Biochemist: The target is a bacterial 4Fe-4S ferredoxin-type domain-containing protein.

Target sequence: MNTTPPAIDYKACMDACQACVIACNTCASACLKESDVQMMAACIAQDLECAQICELAVAAMARQSPHAPDICRLCAQICQACADECSKHSHDHCQTCAAACQQCAMSCNLMGMQSH

Starting minibinder: DKKLKKKIKKAFKKYKKRMKNEIIRFIKSLKMIKEKLPEILDNGGNDEEIEELKELFKKAFYNFFKKMIRQIIFLIEDIIKIKIEYKIKKKKN

Computed backbone of the complex, before any changes:
């Protein structure tokens, strides 16, 4: 006779996504200033998309949205793609972003797992 | 020669630190996956959830090895660059 389900503890995943927002926006800005900016285009595109989905994921998790697991599944995919692209570049800001995105992807994968 | 050796040593120190950080992150990822298993089993655990967790475990290993290989490649590229620059500078003198 339970009328409300217990709240899901999203703290770690929200923290990872917030760190990813910061790292991705920082990396995109730094990439635009590099002399090899044309080679950074794919990284910049991934950074911007990753930051946006991480912001959505944080908001959804904070509200305890029933859609948060699905949003986290998409967030994990986008963060993994960003991590893969940024890891190709030896710049410190790219490596920092790749690490943040990789941790966010793992956290979101775990939050997105089916409960059934 | 002395300047060359210093630059090479600095490159090794840089990538050694990056590799150490990747090991720390890998261990953290394994811990996160390990901690999820009791939750799945307590909720009546099914084969699909267990298989999904196995795939996350495999992904963590794959990502770790890929990143380690990439750091080794970056180190080699930096050492080659340092040696080429040294030869050009020595030839001008």
């Amino acid at each position: 006779m339970n009328t409300t389900p217990p709240a899901i503890d999203y703290k770690a995943c929200m923290d990872a996504c917030q760190a990813c927002v910061i790292a991705c926006n920082t990396c995109a800005s730094a990439c635009l200033k590099e002399s090899d900016v044309q080679m950074m285009a794919a990284c910049i595109a991934q950074d911007l998309e990753c930051a946006q989905i991480c912001e959505l994921a944080v908001a959804a998790m904070a509200r305890q949205s029933p859609h948060a697991p699905d949003i986290c599944r998409l967030c994990a995919q986008i963060c993994q793609a960003c991590a893969d692209e940024c890891s190709k570049h030896s710049h410190d800001h790219c490596q920092t972003c790749a690490a943040a995105c990789q941790q966010c992807a793992m956290s979101c994968n775990l939050m997105g797992m089916q409960s059934h | 020669d002395k300047k060359l050796k210093k630059k090479i040593k600095k490159a090794f120190k840089k990538y050694k630190k990056r590799m150490k950080n990747e090991i720390i992150r890998f261990i953290k990822s394994l811990k996160m996956i390990k901690e999820k298993l009791p939750e799945i089993l307590d909720n009546g655990g099914n084969d699909e959830e267990i298989e999904e967790l196995k795939e996350l475990f495999k992904k963590a290993f794959y990502n770790f090895f890929k990143k380690m290989i990439r750091q080794i490649i970056f180190l080699i590229e930096d050492i080659i660059k340092i040696k080429i620059e040294y030869k050009i500078k020595k030839k001008k003198n």

Structural biologist: All structures here, and all judgments of whether binding rises, falls or holds, are computed rather than measured.

Biochemist: The first trial is p.Ile33Met, in the binder's first helix, where isoleucine rests against target Met106. Does predicted binding improve on the starting design?

Structural biologist: No, it is on a par, so the start remains the running best. Methionine also rests on Met106, suggesting that either hydrophobic side chain serves, though a few second-helix contacts drop away.

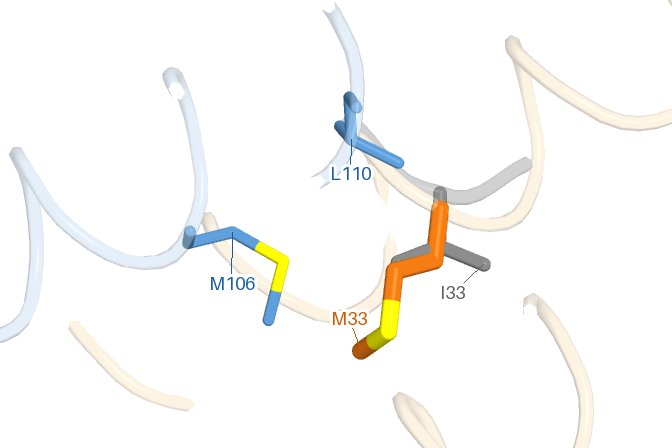
The p.Ile33Met replacement near target Met106 and Leu110, with the old side chain gray, the new one orange and target residues blue. Throughout, dashed lines are the polar contacts of just the one model drawn; a bond that most other predictions lack is treated as absent in the text.

Biochemist: Lys28, on the same helix, only grazes target Gln103. After p.Lys28Glu, is the binder expected to attach better?

Structural biologist: No, about as before, and lysine stays. Glutamate makes no steady target contact, so charge seems to matter little here.

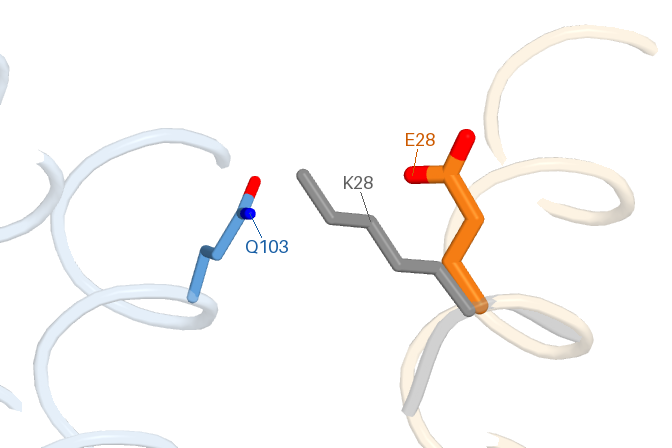
The p.Lys28Glu replacement near target Gln103.

Biochemist: Next come p.Lys28His, p.Glu49Asp and p.Phe74Tyr together. On the second helix, Glu49 brushes target Met113 and Ser115, while Phe74 lies against target Lys88, His89 and Ser90. Can this variant out-bind the running best in the model?

Structural biologist: No, it falls far short. His28 and Asp49 remain marginal contacts. Tyr74 keeps Ser90 but trades its other packing for hydrogen bonds to the backbone of target Ser87 and Lys88. That trade may be costly, although no replacement is isolated.

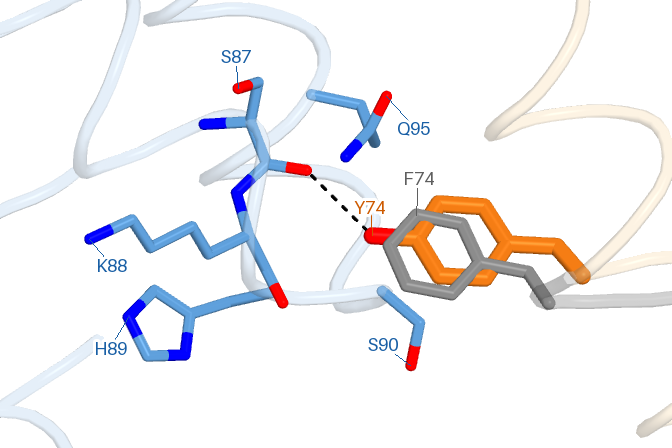
The p.Phe74Tyr replacement near target Ser87, Lys88, His89 and Ser90.

Biochemist: Lys14, in the first helix, just reaches target Asp92. Does p.Lys14Asp improve predicted binding?

Structural biologist: No, it declines sharply. Asp14 has no steady target contact, and binder Arg18 loses its salt bridge to Asp92, its hydrogen bond to the target's Ser90 backbone and its packing on target Gln95. The new carboxylate may repel Asp92 or divert Arg18, one helical turn away.

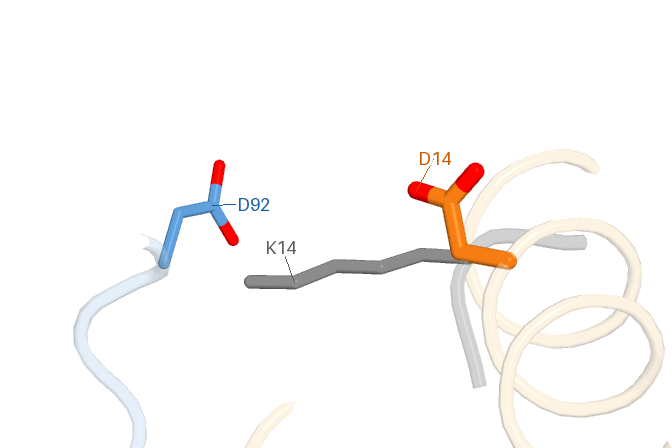
The p.Lys14Asp replacement near target Asp92.

Biochemist: Now take p.Arg18Val, p.Met32Val and p.Glu49Asn. Arg18 makes those contacts in the running best, Met32 nestles against target Ser107 and Leu110, and Glu49 is peripheral. Is the binder predicted to attach better?

Structural biologist: No, far less well, and the model cannot place it reliably. Valine is short, cannot form a salt bridge and favors helices less than arginine or methionine does. Either valine could be responsible, but the three effects cannot be separated.

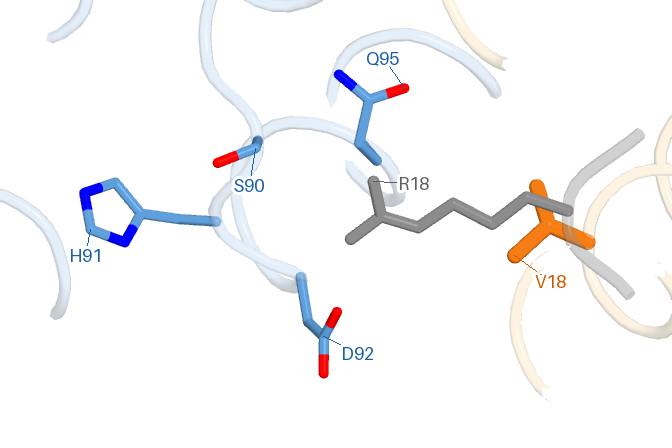
The p.Arg18Val replacement near target Ser90, Asp92 and Gln95.

Biochemist: Consider p.Leu53Ala, p.Arg70Lys and p.Phe74Tyr, all in the second helix. Leu53 touches target Met113. Arg70 lies along target Ser87 and Lys88, hydrogen-bonding to the Ser87 backbone, beside the patch Phe74 covers. Can this variant beat the running best?

Structural biologist: No, its predicted binding falls far short, with no dependable placement. Altering both ends of the helix's contact surface may be too much, though I cannot apportion the loss.

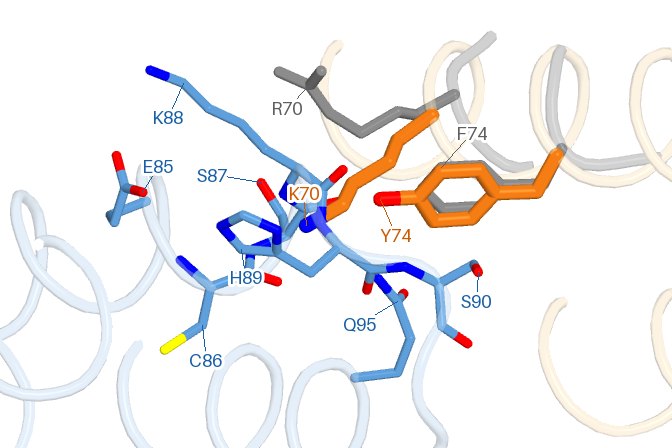
The p.Phe74Tyr and p.Arg70Lys replacements, overlaid on the earlier design's pose, near target Ser87, Lys88, His89 and Ser90.

Biochemist: What about p.Arg18Lys, p.Asn46Gln and p.Phe74Met? Asn46 sits in a loop without steady target contact, while Arg18 and Phe74 both meet target Ser90 and its neighbors. Does computed binding improve?

Structural biologist: No, it declines steeply, and the binding position is uncertain. Lysine keeps the charge but lacks arginine's broad hydrogen-bonding group, and methionine lacks a flat ring. Together they may loosen the hold around Ser90.

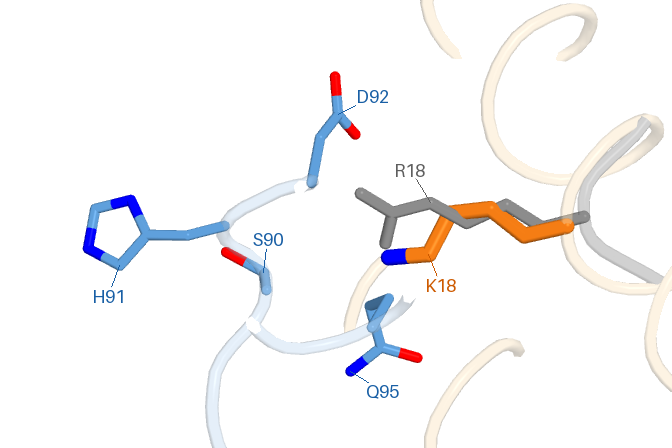
The p.Arg18Lys replacement, overlaid on the earlier design's pose, near target Ser90, Asp92 and Gln95.

Biochemist: Back at Lys28, with its glancing touch on target Gln103, does p.Lys28Gln make the modelled binder attach better?

Structural biologist: No, about as before, so it is not kept. Glutamine finds no steady target partner. Positive, negative and neutral side chains all seem acceptable here.

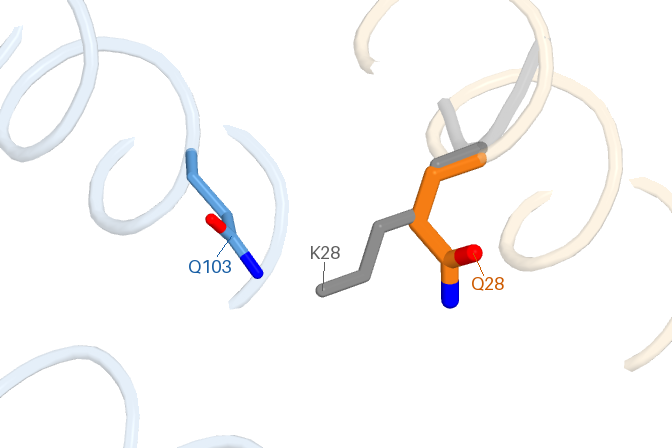
The p.Lys28Gln replacement near target Gln103.

Biochemist: Met32 leans on target Ser107 and Leu110. Can the p.Met32Arg variant out-bind the running best?

Structural biologist: No, it is predicted to fall far short, with no trustworthy bound arrangement. This patch probably needs a nonpolar partner, since burying a charge against leucine is costly. That could fit the earlier variant containing Val32 too, if reach also matters.

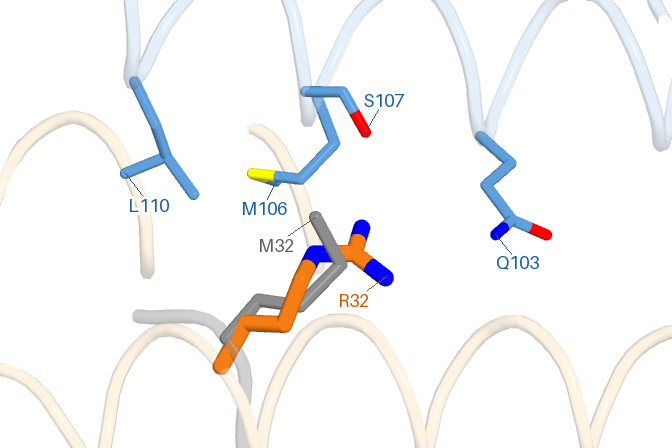
The p.Met32Arg replacement, overlaid on the earlier design's pose, near target Met106, Ser107 and Leu110.

Biochemist: Leu53 sits against target Met113. Is predicted binding improved in the p.Leu53Pro version?

Structural biologist: No, it declines greatly. Proline makes no steady target contact. Binder Leu56 picks up Met113 but leaves target Asn109, binder Lys36 loses its hydrogen bond to the target's Leu110 backbone, and binder Lys67 leaves target Gln102. Proline lacks the backbone NH a helix relies on, so distortion may explain these scattered changes.

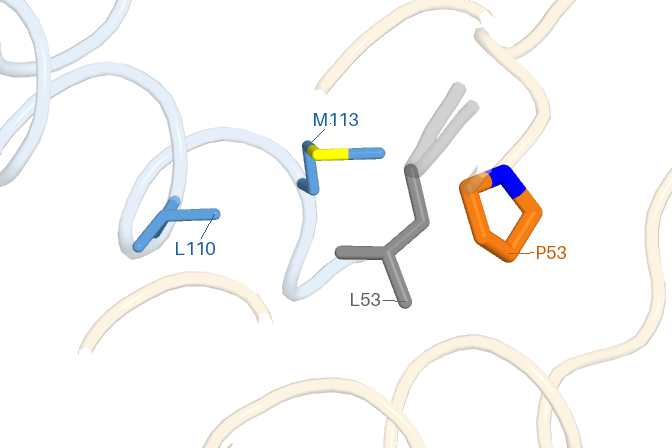
The p.Leu53Pro replacement near target Leu110 and Met113.

Biochemist: Lys67, in the second helix, lies against target Gln102. After p.Lys67Asn, does the binder attach better?

Structural biologist: Yes, it is predicted to attach better, and this becomes the running best. Asn67 only skims target Ser87, while binder Ser29 now meets target Met106. A shorter, neutral side chain may let the helices settle more closely, but its own contacts hardly explain the gain.

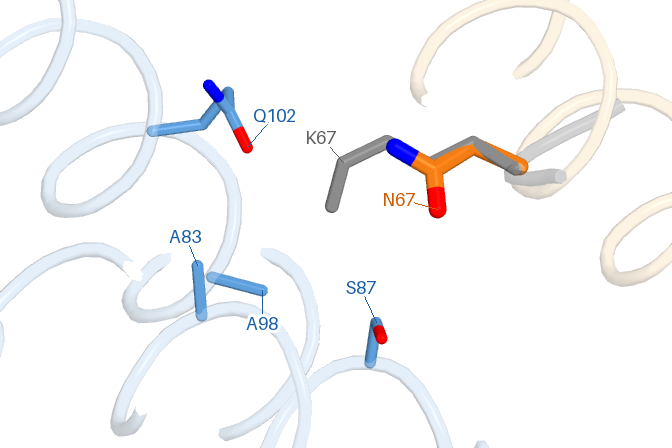
The p.Lys67Asn replacement near target Ser87 and Gln102.

Biochemist: On that background come p.Arg18Lys, p.Asn63Asp and p.Arg70Ile. Arg18 engages target Ser90, Asp92 and Gln95, Asn63 hydrogen-bonds to target Gln102, and Arg70 bonds to target Ser87 while lying along it and Lys88. Can this variant out-bind the running best?

Structural biologist: No, the prediction puts it far behind. Lys18 retains only the salt bridge, Asp63 touches Gln102 without the hydrogen bond, and Ile70 scarcely reaches Ser87. Binder Met32 also leaves target Ser107 and Leu110, and binder Lys14 loses a salt bridge it had formed with Asp92. These losses probably outweigh new contacts with target Gln80 and Met106.

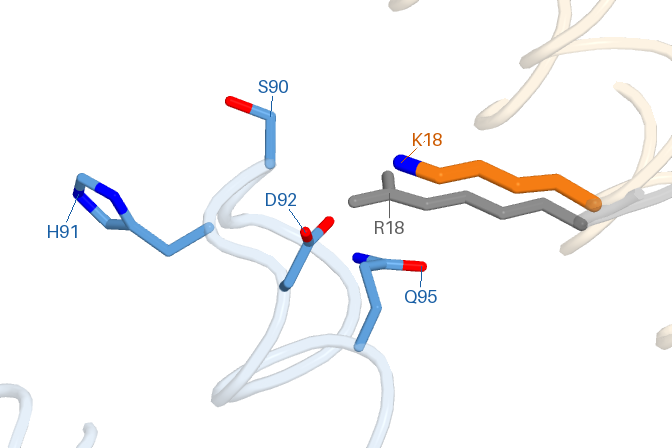
The p.Arg18Lys replacement near target Ser90, Asp92 and Gln95.

Biochemist: Ile27, in the first helix, has no steady target contact. Does p.Ile27Lys improve computed binding?

Structural biologist: No, it declines heavily, and the binder has no reliable placement. Target contacts do not explain this. Isoleucine may support the binder's own fold in a way a charged residue cannot.

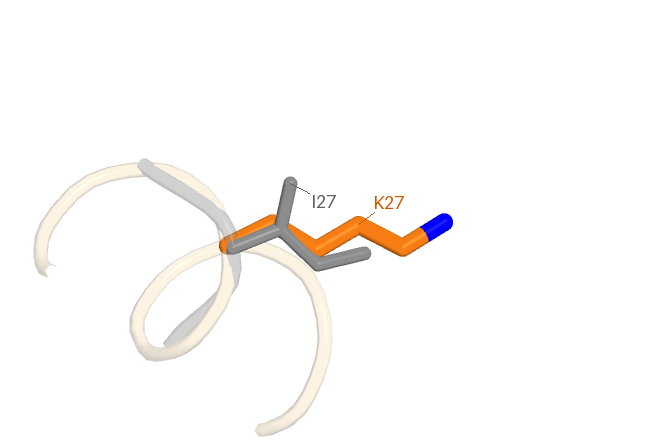
The p.Ile27Lys replacement, overlaid on the earlier design's pose, with no target residue close enough to draw.

Biochemist: Ser29, on the first helix, touches target Met106. After p.Ser29Gln, is the binder expected to attach better?

Structural biologist: No, about as before, so serine stays. The longer glutamine keeps Met106 and hydrogen-bonds to the target's Gln102 backbone, and binder Leu56 gains Met106. But binder Lys14 loses its salt bridge to target Asp92, so the changes may cancel.

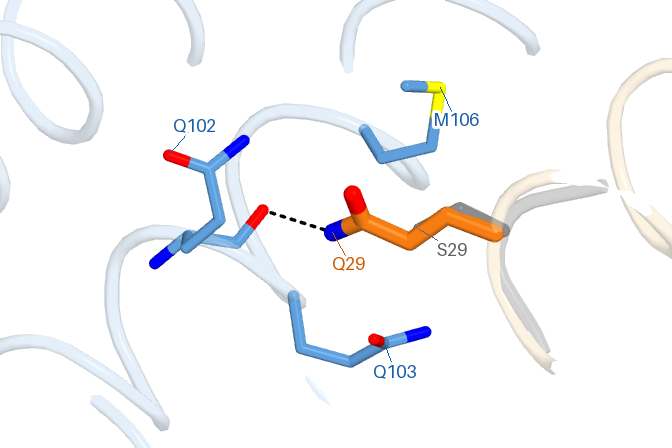
The p.Ser29Gln replacement near target Gln102, Gln103 and Met106.

Biochemist: Phe65, in the second helix, makes no steady target contact. Can the p.Phe65Ile variant out-bind the running best?

Structural biologist: No, it ties in the model and is set aside. Ile65 also stays clear of the target, and a few contacts shift around target Met106 and Asp92. Another hydrophobic side chain apparently serves here.

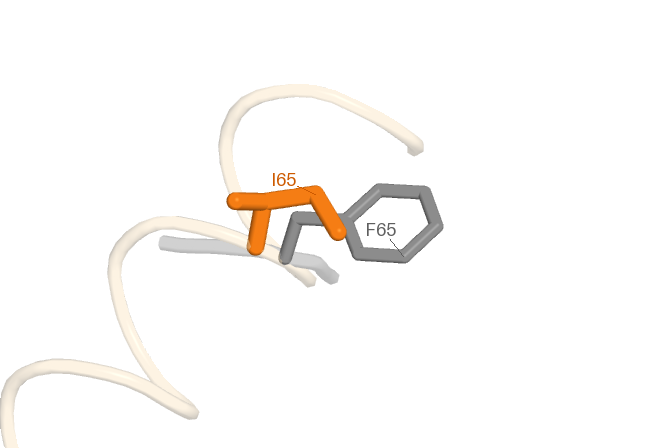
The p.Phe65Ile replacement, with no target residue close enough to draw.

Biochemist: Now combine p.Ser29Gln, p.Phe61Leu and p.Arg70Tyr. Ser29 touches target Met106, Phe61 in the second helix has no steady target partner, and Arg70 hydrogen-bonds to target Ser87 and lies against it and Lys88. Does predicted binding improve?

Structural biologist: Yes, it improves, and all three enter the running best. Gln29 again bonds to the target's Gln102 backbone, Leu61 stays off the interface, and Tyr70 covers Ser87 and Lys88 without arginine's hydrogen bonds. Binder Asn67 takes over from Asn63 in bonding to Gln102, while binder Leu56 and Lys59 gain target Met106 and Gln80, respectively. A broad, uncharged ring may suit the surface beside Lys88. Still, Gln29 alone only ties and the other two are not isolated, so the credit belongs to the combination.

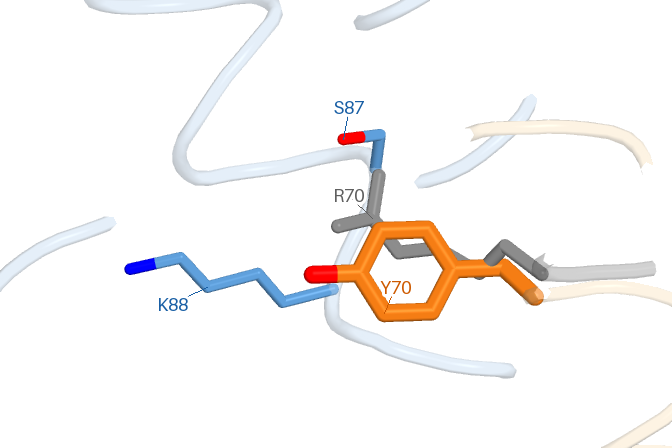
The p.Arg70Tyr replacement near target Ser87 and Lys88.

Biochemist: Next are p.Lys28Tyr, p.Tyr70Arg and p.Phe74Tyr. Lys28 now rests on target Gln103, Tyr70 on target Ser87 and Lys88, and Phe74 on target Lys88 through Ser90. Does the modelled binder attach better?

Structural biologist: No, much less well. Tyr28 keeps Gln103, and Arg70 regains its bonds to Ser87. Tyr74 again exchanges packing for backbone hydrogen bonds, while binder Met32 and Lys59 lose target Met106 and Gln80, respectively. Extra hydrogen bonds need not pay, since polar groups must shed water to form them. Every variant with Tyr74 fares poorly, though always alongside other replacements.

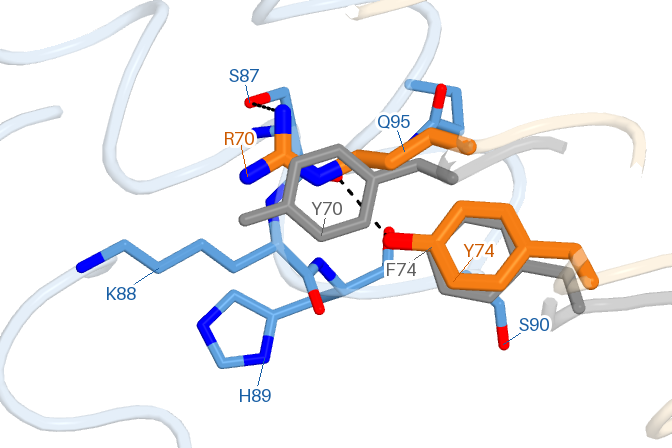
The p.Phe74Tyr and p.Tyr70Arg replacements near target Ser87, Lys88, His89 and Ser90.

Biochemist: Take p.Leu56Lys, p.Lys59Tyr and p.Lys66Tyr, along the second helix. Leu56 fits against target Met106, Asn109 and Leu110, Lys59 touches target Gln80, and Lys66 forms a salt bridge with target Asp84. Can this variant out-bind the running best?

Structural biologist: No, it is predicted to fall far short, and no bound position is convincing. Putting a charge at a largely hydrophobic patch and removing the salt bridge could both hurt, but their shares are unknown.

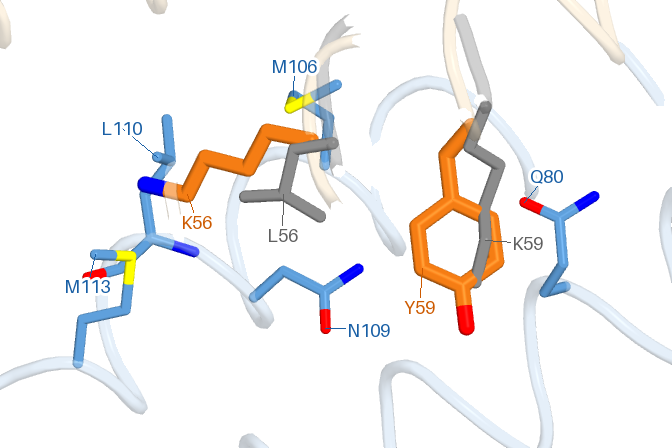
The p.Leu56Lys and p.Lys59Tyr replacements, overlaid on the earlier design's pose, near target Gln80, Met106, Asn109 and Leu110.

Biochemist: Which design is best overall, and what does this target want?

Structural biologist: The best carries p.Ser29Gln, p.Phe61Leu, p.Lys67Asn and p.Arg70Tyr. It is predicted to bind better than the start, with a confidently modelled interface.

Its sequence is: DKKLKKKIKKAFKKYKKRMKNEIIRFIKQLKMIKEKLPEILDNGGNDEEIEELKELFKKALYNFFKNMIYQIIFLIEDIIKIKIEYKIKKKKN

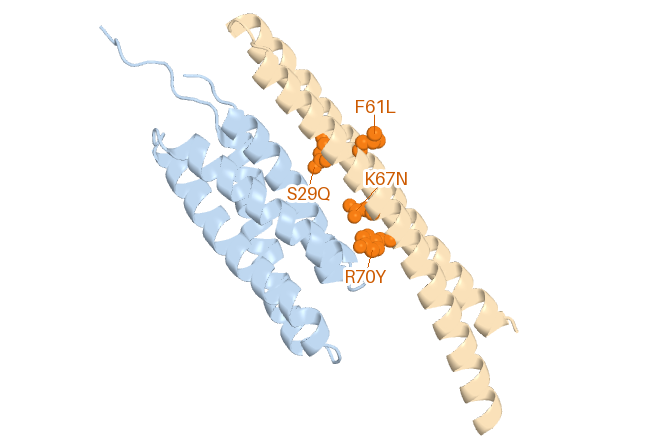
The whole final complex, with the target pale blue, the binder pale orange and side chains that differ from the start shown as orange spheres.

Structural biologist: The predictions favor hydrophobic side chains at binder positions 32, 33, 53 and 56, covering target Met106, Leu110 and Met113. In the middle, they favor neutral amides, with binder Gln29 and Asn67 bonding to target Gln102, and binder Gln71 to target Gln95. Of the adopted replacements, only Asn67 shows a predicted gain by itself.

Around target Ser87 through Asp92, the favored arrangement has binder Tyr70 and Phe74 lying against the surface and Arg18 supplying both a salt bridge and a backbone hydrogen bond. Binder Lys66 pairs with target Asp84. Support for these choices comes from contacts and combined replacements, so it is less direct.

Binder position 28 tolerates several polar side chains, and position 65 accepts isoleucine. The predictions argue against an acid at 14, a positive charge at 27 or 32, proline at 53 and, more tentatively, lysine at 56 or any replacement of Arg18 or Phe74.